Affinity Problems for a Nanobody Against a Putative Plasmid Stabilization Protein

The target, a putative plasmid stabilization protein from Nostocales: MWKVEYTKKFLKELADLPQDVQARIEPIVFQELESENPFDLGYLQKMKGYDDKYKIRVGDYRIGISIDKETQTLICQRVAHRKDIYRTFP

The starting nanobody: QLQLVESGGGLVQAGGSMRLSCAASGTEPIVVAGWHRQAPGKQRELVAKIFTGSTNYDDSVKGRFTISRDNTKNTVYLQMNSLKVEDTAVYYCAAIVLISNARAYWGQGTQVTVSS

Here is the predicted structure of the unmutated complex.
Amino acid sequence: MWKVEYTKKFLKELADLPQDVQARIEPIVFQELESENPFDLGYLQKMKGYDDKYKIRVGDYRIGISIDKETQTLICQRVAHRKDIYRTFP
Amino acid sequence: QLQLVESGGGLVQAGGSMRLSCAASGTEPIVVAGWHRQAPGKQRELVAKIFTGSTNYDDSVKGRFTISRDNTKNTVYLQMNSLKVEDTAVYYCAAIVLISNARAYWGQGTQVTVSS
Repeated sequence: MWKVEYTKKFLKELADLPQDVQARIEPIVFQELESENPFDLGYLQKMKGYDDKYKIRVGDYRIGISIDKETQTLICQRVAHRKDIYRTFP
Repeated sequence: QLQLVESGGGLVQAGGSMRLSCAASGTEPIVVAGWHRQAPGKQRELVAKIFTGSTNYDDSVKGRFTISRDNTKNTVYLQMNSLKVEDTAVYYCAAIVLISNARAYWGQGTQVTVSS
């Protein structure tokens, strides 16, 4: 079972998104990612050049995720519009 | 340390109503919360979840149960109406609060028993 953690910055960024975008992202990050193998869900896309960085695409928005393989933990780090997310994530 | 304190369970006749409460200790606001239940011999299952802008319900409780929250009391509620014997279970609250390195925290559970 993979664990999911959330940074404070991620939680604040999520709360600032448009309501319809929040409604699409919240089930993914707070429910679906808590699975035996979240990599089988088809959401996680590995970022080139990084062993431990992934993204999830939701419309025009991106969720930046890091992993800790030792603890089997996904960390939701950032969420922002696709034009903004890569300025700060990875 | 964050604690979730559940209350409101007990014995109720089928067709009746009951309200569960889950209060988070501390001052950090709840970001997302939910209720799960575990009937004897079954795995724990999601009943309802409340996000910042939406709610989600298991099909078996839609139209009968309502999840809500009071941010001034940092408390989450489950209003259960038209209760059925199959709703008998231990009900658990879970929540994520606005802290660094947040994760889901769980209460100790409260028994709900629905008699025919």

The site is mostly helical. Binder Val31, Val32, Phe51 and Ile96 gather around target Phe30. In the binder's CDR2 loop, Lys49, Thr52 and Asn56 supply hydrogen bonds. In CDR3, Leu98 lies against target Lys8, Leu11 and Lys12, while the Ala102 backbone pairs with that of target Tyr6, on a strand. Numbering is sequential along each chain, not by an antibody scheme.

However plausible, all structures and binding effects here are computed predictions, not measurements. Each candidate is built on and compared with the incumbent, the best design so far, and substitutions always refer to the binder.

Problem: Classify Gly53→Tyr as predicted to enhance, reduce or preserve affinity.

Solution: It is predicted to enhance affinity. Glycine only grazes target Gln19 and Glu26, whereas tyrosine packs against target Gln19 and Gln22. The ring probably covers helix surface that glycine, lacking a side chain, leaves open. This candidate becomes the incumbent.

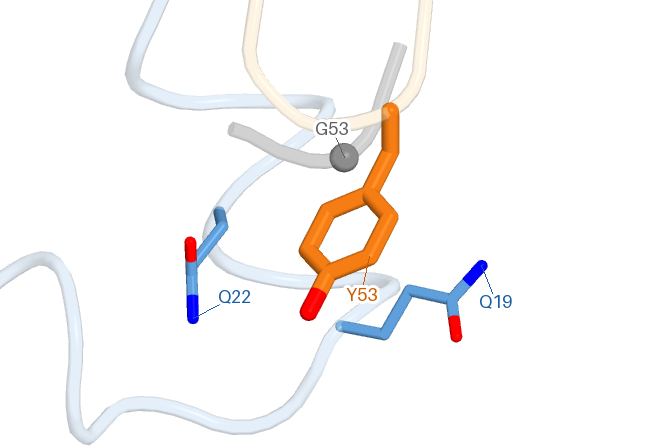
Gly53→Tyr beside target Gln19 and Gln22, with the old residue gray, the new one orange and the target's residues blue. Each close-up shows one of several predicted models, with close polar atoms joined by dashes; some don't hold up in repeat predictions, and the text doesn't count them.

Problem: Is Thr52→Asn + Ser100→Glu + Ala104→Leu predicted to lose affinity?

Solution: Yes, predicted affinity is lost. Asn52 keeps threonine's backbone hydrogen bond to target Glu26 but not its side-chain bond. Glu100 brushes target Thr7 as well as Lys8, and Leu104 gives up alanine's faint contact with target Glu34. The missing bond may matter, but the substitutions are not separated here. The incumbent stays.

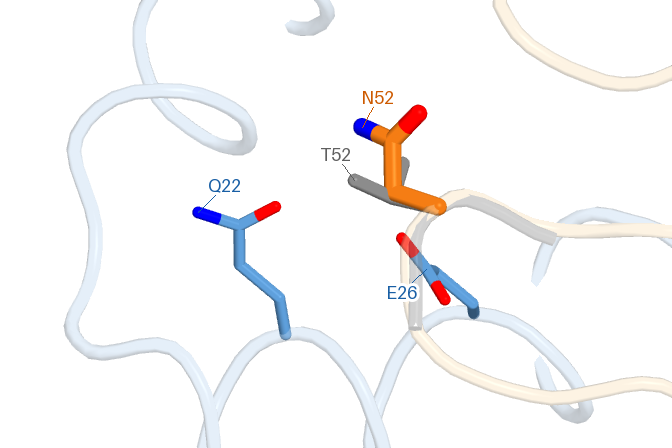
Thr52→Asn with target Gln22 and Glu26.

Problem: With Phe51→Pro + Leu98→Pro + Arg103→Ser, is the binder expected to become less sticky?

Solution: Yes, it is predicted to be far less sticky. In the incumbent, Phe51 rests on target Glu26, Pro27 and Phe30, Leu98 meets target Lys8 and Leu11, and Arg103 skims target Val4 and Glu5. The candidate cannot be placed reliably, so its contacts are unknown. The prolines may both remove packing surface and distort the loops.

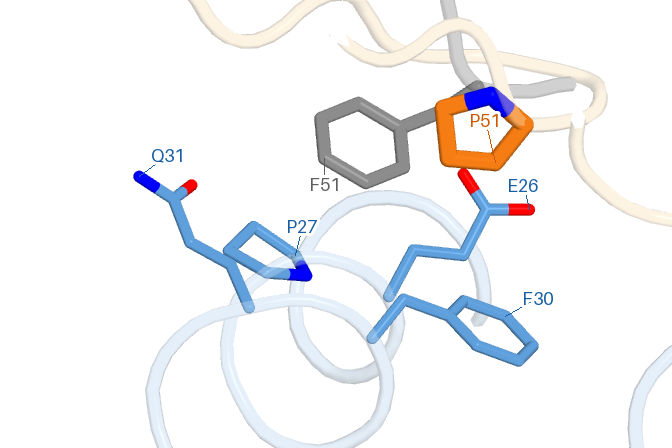
Phe51→Pro with target Glu26, Pro27, Phe30 and Gln31.

Problem: What is the expected affinity change for Tyr53→Arg?

Solution: A decrease is expected. Arginine retains tyrosine's packing against target Gln19 but not Gln22. A flexible, charged chain may cover this patch less well than the ring, and Tyr53 stays.

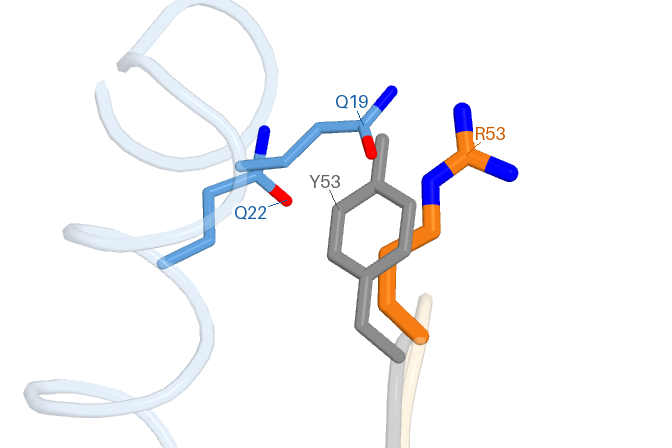
Tyr53→Arg beside target Gln19 and Gln22.

Problem: Classify the predicted effect of Val32→Thr + Phe51→Trp + Tyr53→Ile as affinity-enhancing, affinity-reducing or neutral.

Solution: Strongly affinity-reducing, by prediction. Thr32 still meets target Phe30, but Trp51 loses that contact while keeping target Glu26 and Pro27. Ile53 adds target Ala23, and binder Leu98 gains target Lys12. However, binder Lys49 loses its salt bridge to target Glu34, and binder Asn56 its hydrogen bond to target Gln31. The combination may shift how CDR2 sits, at a cost the new packing cannot repay.

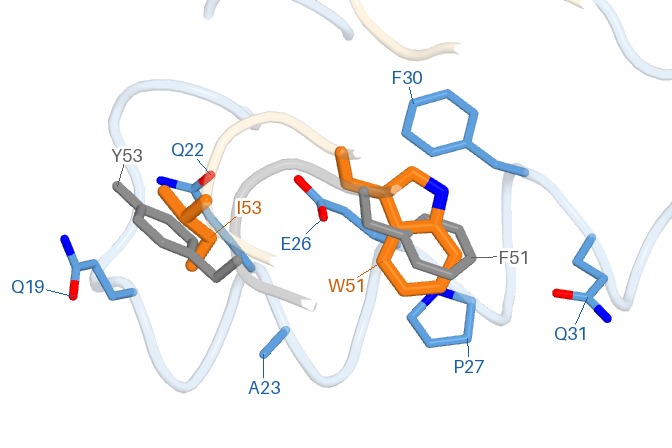
Phe51→Trp + Tyr53→Ile with target Gln19, Gln22, Ala23, Glu26, Pro27, Phe30 and Gln31.

Problem: Does Ser100→Trp lose predicted affinity?

Solution: Yes, the computed loss is large. Serine lightly touches target Lys8, and tryptophan finds no lasting contact. So small a change in contacts does not explain the result, though the bulky ring may be hard for the loop to accommodate.

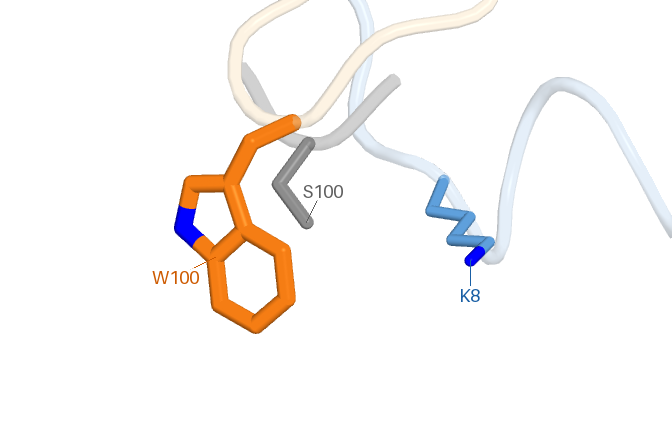
Ser100→Trp with target Lys8.

Problem: With Val32→Ser + Thr52→Ile + Tyr53→Gly, does the modelled binder become less sticky?

Solution: Yes, much less sticky in the model. Ser32 keeps contact with target Phe30. Ile52 trades hydrogen bonding to target Glu26 for packing against target Ala15, and Gly53 surrenders the packing against target Gln19 and Gln22. The links from binder Lys49 to target Glu34 and binder Asn56 to target Gln31 also disappear. Several losses probably add up.

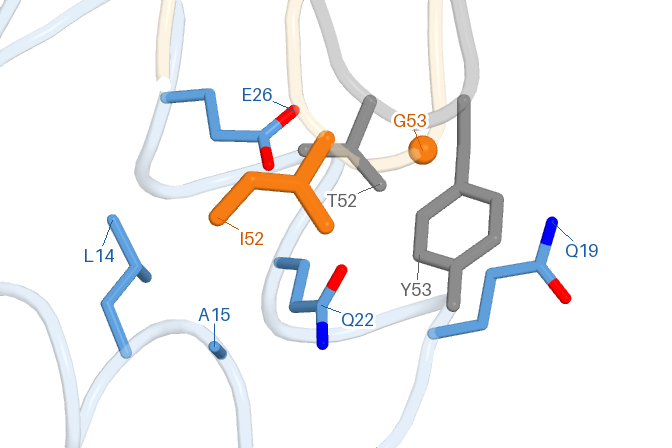
Thr52→Ile + Tyr53→Gly with target Leu14, Ala15, Gln19, Gln22 and Glu26.

Problem: What affinity change is expected for Thr52→Ile alone?

Solution: A large predicted decrease. The backbone hydrogen bond to target Glu26 survives, but the side-chain bond goes. Isoleucine is branched like threonine yet has no hydroxyl, which suggests that a well-placed donor to the carboxylate matters. The earlier Asn52, though polar, also misses this bond.

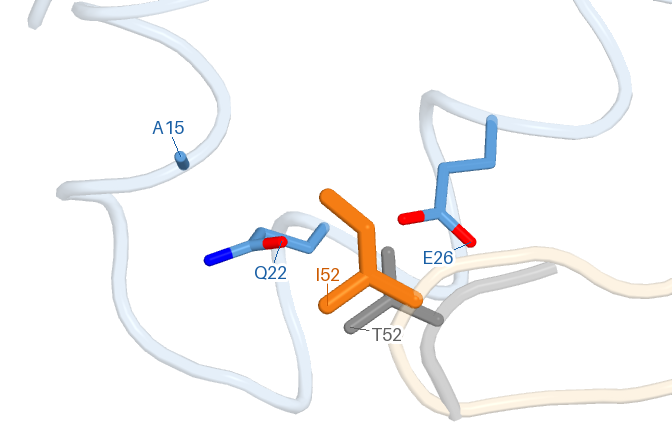
Thr52→Ile with target Ala15, Gln22 and Glu26.

Problem: Classify Ser100→Glu alone as predicted to enhance, reduce or preserve affinity.

Solution: It is predicted to enhance affinity. Serine grazes target Lys8, and glutamate grazes target Thr7 too. No salt bridge appears, but longer-range attraction to the lysine could explain the gain. Glu100 joins Tyr53 in the incumbent. The earlier loss with Glu100 therefore probably comes from Asn52, Leu104 or both.

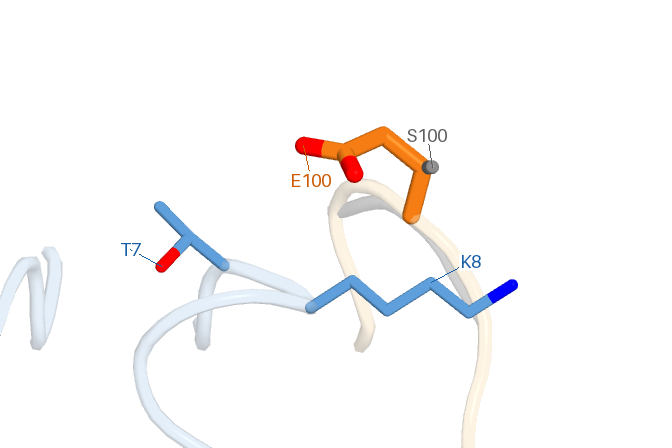
Ser100→Glu beside target Thr7 and Lys8.

Problem: Is Phe51→Arg predicted to lose affinity?

Solution: Yes, predicted affinity falls sharply. Phenylalanine lies against target Glu26, Pro27 and Phe30, while the arginine candidate yields no trustworthy bound arrangement. The target's proline and phenylalanine offer a nonpolar surface that probably suits an aromatic ring much better than a charged group.

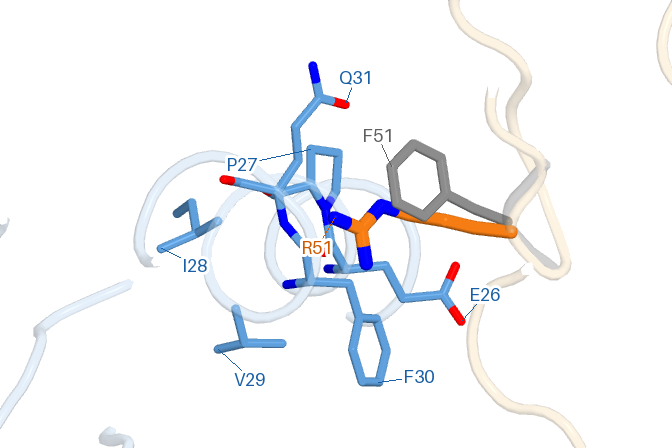
Phe51→Arg, overlaid on the incumbent's pose, with target Glu26 through Gln31.

Problem: With Ile99→Gln, is the binder expected to become less sticky?

Solution: No, it is predicted to be about equally sticky. Either side chain only skims target Tyr6, Lys8 and Leu11, so this position seems peripheral. Binder Glu100 gains packing against target Lys8 without evident benefit, and the incumbent keeps Ile99.

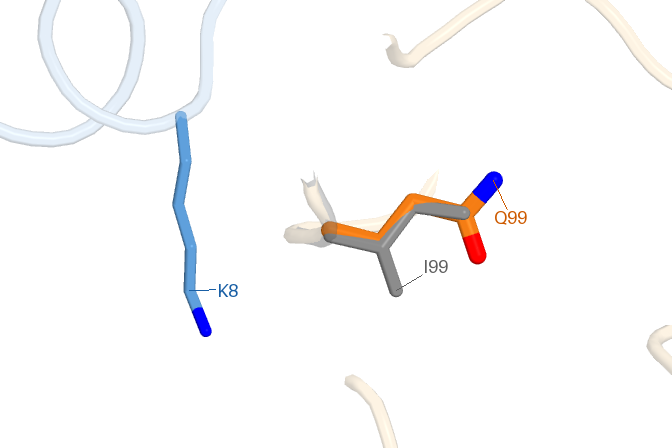
Ile99→Gln with target Lys8.

Problem: What is the expected affinity change for Glu100→His?

Solution: A large decrease is expected. Histidine remains marginally in touch with target Lys8 and no longer reaches target Thr7. These faint contacts explain little. Losing the negative charge may hurt, and a ring may fit poorly here, as Trp100 also suggests.

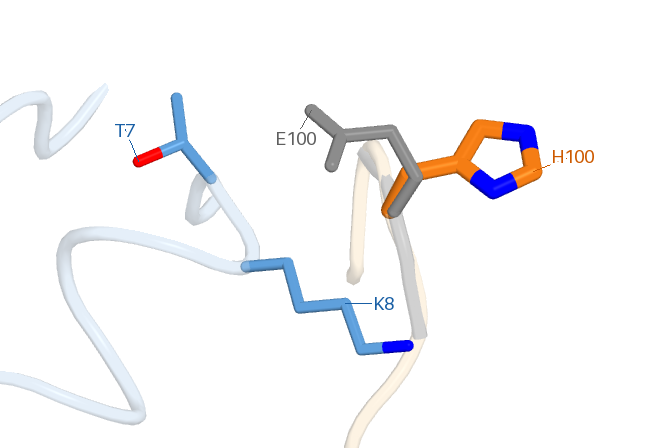
Glu100→His with target Thr7 and Lys8.

Problem: Classify the predicted effect of Tyr53→Gln as affinity-enhancing, affinity-reducing or neutral.

Solution: Roughly neutral, by prediction. Glutamine keeps the packing against target Gln19 and Gln22, adding target Ala23 and a backbone hydrogen bond to target Glu26. Binder Thr52 gains a hydrogen bond to target Gln22 and packing against target Glu26. A ring thus seems unnecessary at position 53, and extra contacts need not improve a design. Tyr53 stays.

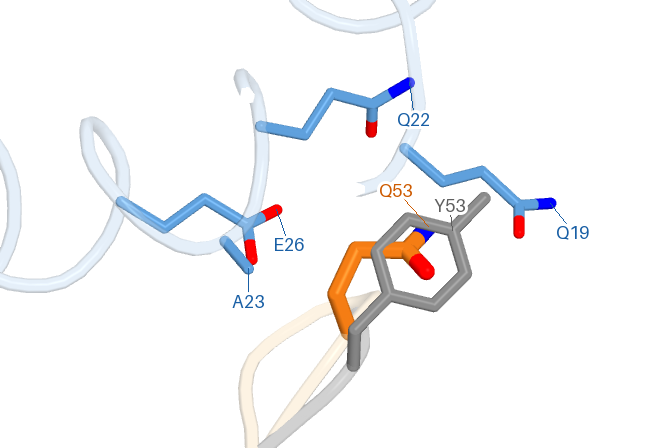
Tyr53→Gln with target Gln19, Gln22, Ala23 and Glu26.

Problem: Does Phe51→Leu + Ala102→Leu + Arg103→Asn lose predicted affinity?

Solution: Yes, the predicted loss is large. The substitutions alter the ring against target Glu26, Pro27 and Phe30, the residue paired with target Tyr6, and a glancing contact with target Val4 and Glu5. No dependable complex emerges. Leucine may be too small at 51 or too bulky at 102, but neither effect is isolated.

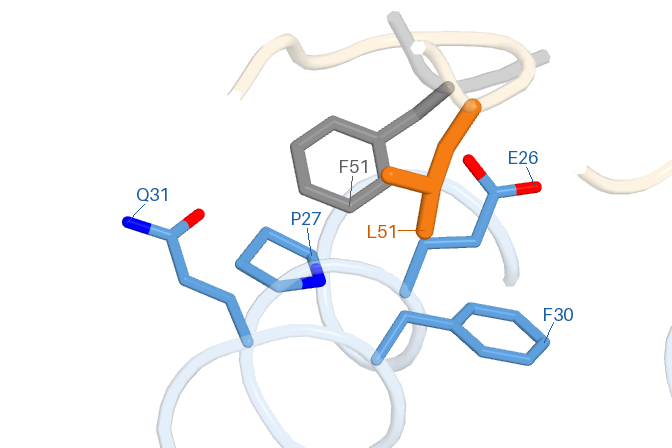
Phe51→Leu with target Glu26, Pro27, Phe30 and Gln31.

Problem: With Ser54→Gly + Ile96→Val + Leu98→Phe, does the modelled binder become less sticky?

Solution: No, it is predicted to become stickier. Position 54 has no stable target contact before or after. Val96 keeps target Tyr6 but loses target Phe30, while Phe98 reaches target Lys12 in addition to Lys8 and Leu11. Binder Tyr53 gains packing against target Ala23 and a backbone hydrogen bond to target Glu26, and binder Glu100 settles against target Lys8. The broader Phe98 may suit the lysines' hydrocarbon stems, though no substitution can take sole credit. All three enter the incumbent.

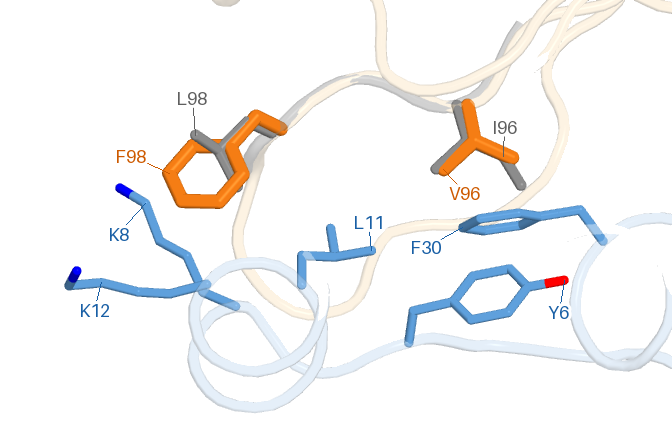
Ile96→Val + Leu98→Phe with target Tyr6, Lys8, Leu11, Lys12 and Phe30.

Problem: What affinity change is expected for Ile99→Thr?

Solution: None to speak of is predicted. Threonine, like isoleucine, merely brushes target Tyr6, Lys8 and Leu11. Together with Gln99, this suggests that the position tolerates polar side chains. Ile99 is retained.

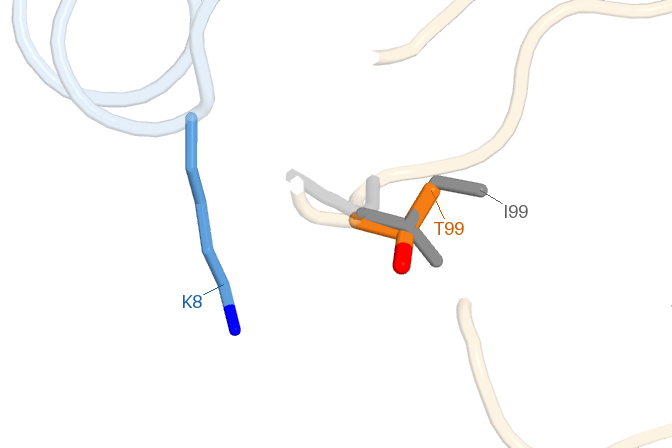
Ile99→Thr with target Lys8.

Problem: Classify Lys49→His + Phe51→Lys + Glu100→Gln as predicted to enhance, reduce or preserve affinity.

Solution: It is predicted to reduce affinity greatly. In the incumbent, Lys49 hydrogen-bonds to the target Phe30 backbone, lies against target Gln31 and forms a salt bridge with target Glu34. Binder Phe51 covers target Glu26, Pro27 and Phe30, and binder Glu100 meets target Lys8. The candidate's placement is too uncertain to assign contacts. Removing complementary charges and putting lysine on a nonpolar patch could each contribute.

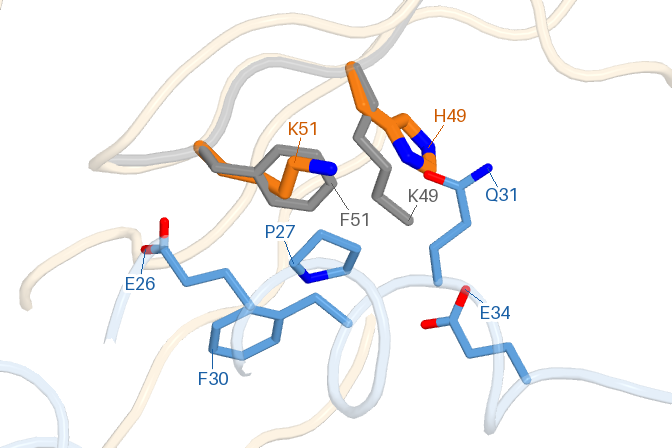
Lys49→His + Phe51→Lys, overlaid on the incumbent's pose, with target Glu26, Pro27, Phe30, Gln31 and Glu34.

Problem: Is Ala102→Phe predicted to lose affinity?

Solution: Yes, predicted affinity drops steeply. Backbone pairing with target Tyr6 persists, but alanine's packing against that residue is lost. Binder Glu100 also stops packing against target Lys8, although binder Arg103 now rests on target Glu5. The large ring probably displaces a loop that alanine lets sit close.

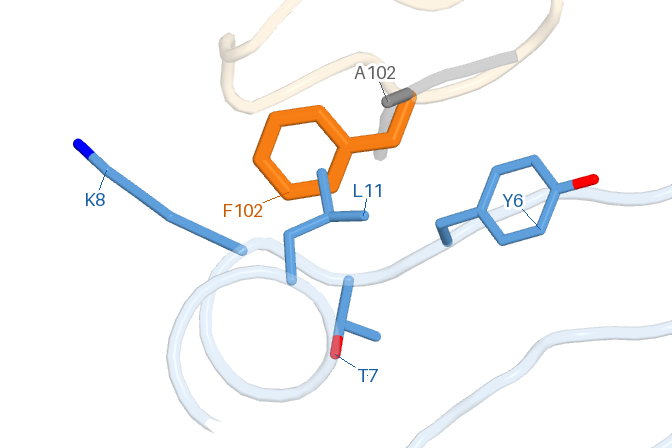
Ala102→Phe with target Tyr6, Thr7, Lys8 and Leu11.

The best design overall carries Gly53→Tyr + Ser54→Gly + Ile96→Val + Leu98→Phe + Ser100→Glu. It is predicted to bind far better than the start, and its interface is modelled with confidence.

Its sequence: QLQLVESGGGLVQAGGSMRLSCAASGTEPIVVAGWHRQAPGKQRELVAKIFTYGTNYDDSVKGRFTISRDNTKNTVYLQMNSLKVEDTAVYYCAAVVFIENARAYWGQGTQVTVSS

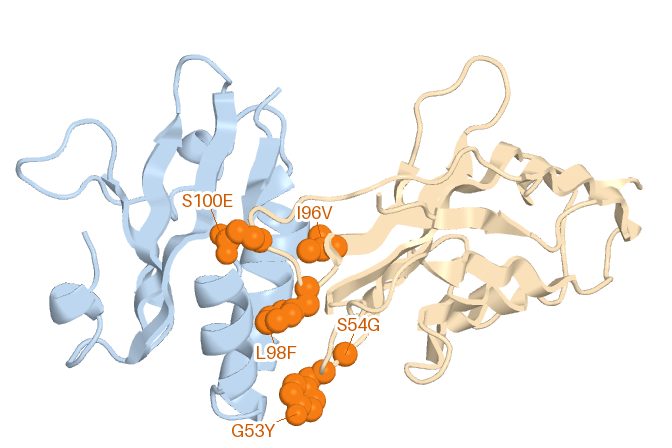
The whole final complex, with the target pale blue, the binder pale orange and side chains that differ from the start as orange spheres.

Against this target, the predictions favor a nonpolar center, with binder Phe51, Val31 and Val32 around target Phe30. Polar contacts border it: the binder's Thr52 hydroxyl meets target Glu26, its Lys49 pairs with target Glu34, and its Asn56 bonds to target Gln31. Binder position 53 does best with tyrosine or glutamine, uncharged side chains spanning target Gln19 and Gln22.

In CDR3, the predictions favor acidic Glu100 near target Lys8 and small Ala102, which joins binder Asn101 in backbone pairing with target Tyr6. Binder Phe98, over target Lys8, Leu11 and Lys12, is supported only together with binder Val96 and Gly54, while position 99 accepts isoleucine, glutamine or threonine.

The predictions argue against removing the hydroxyl at binder position 52, against glycine or arginine at 53, and against aromatic rings at 100 or 102. Replacing Phe51 also looks risky: every candidate that does so fares far worse, although only arginine is tested alone.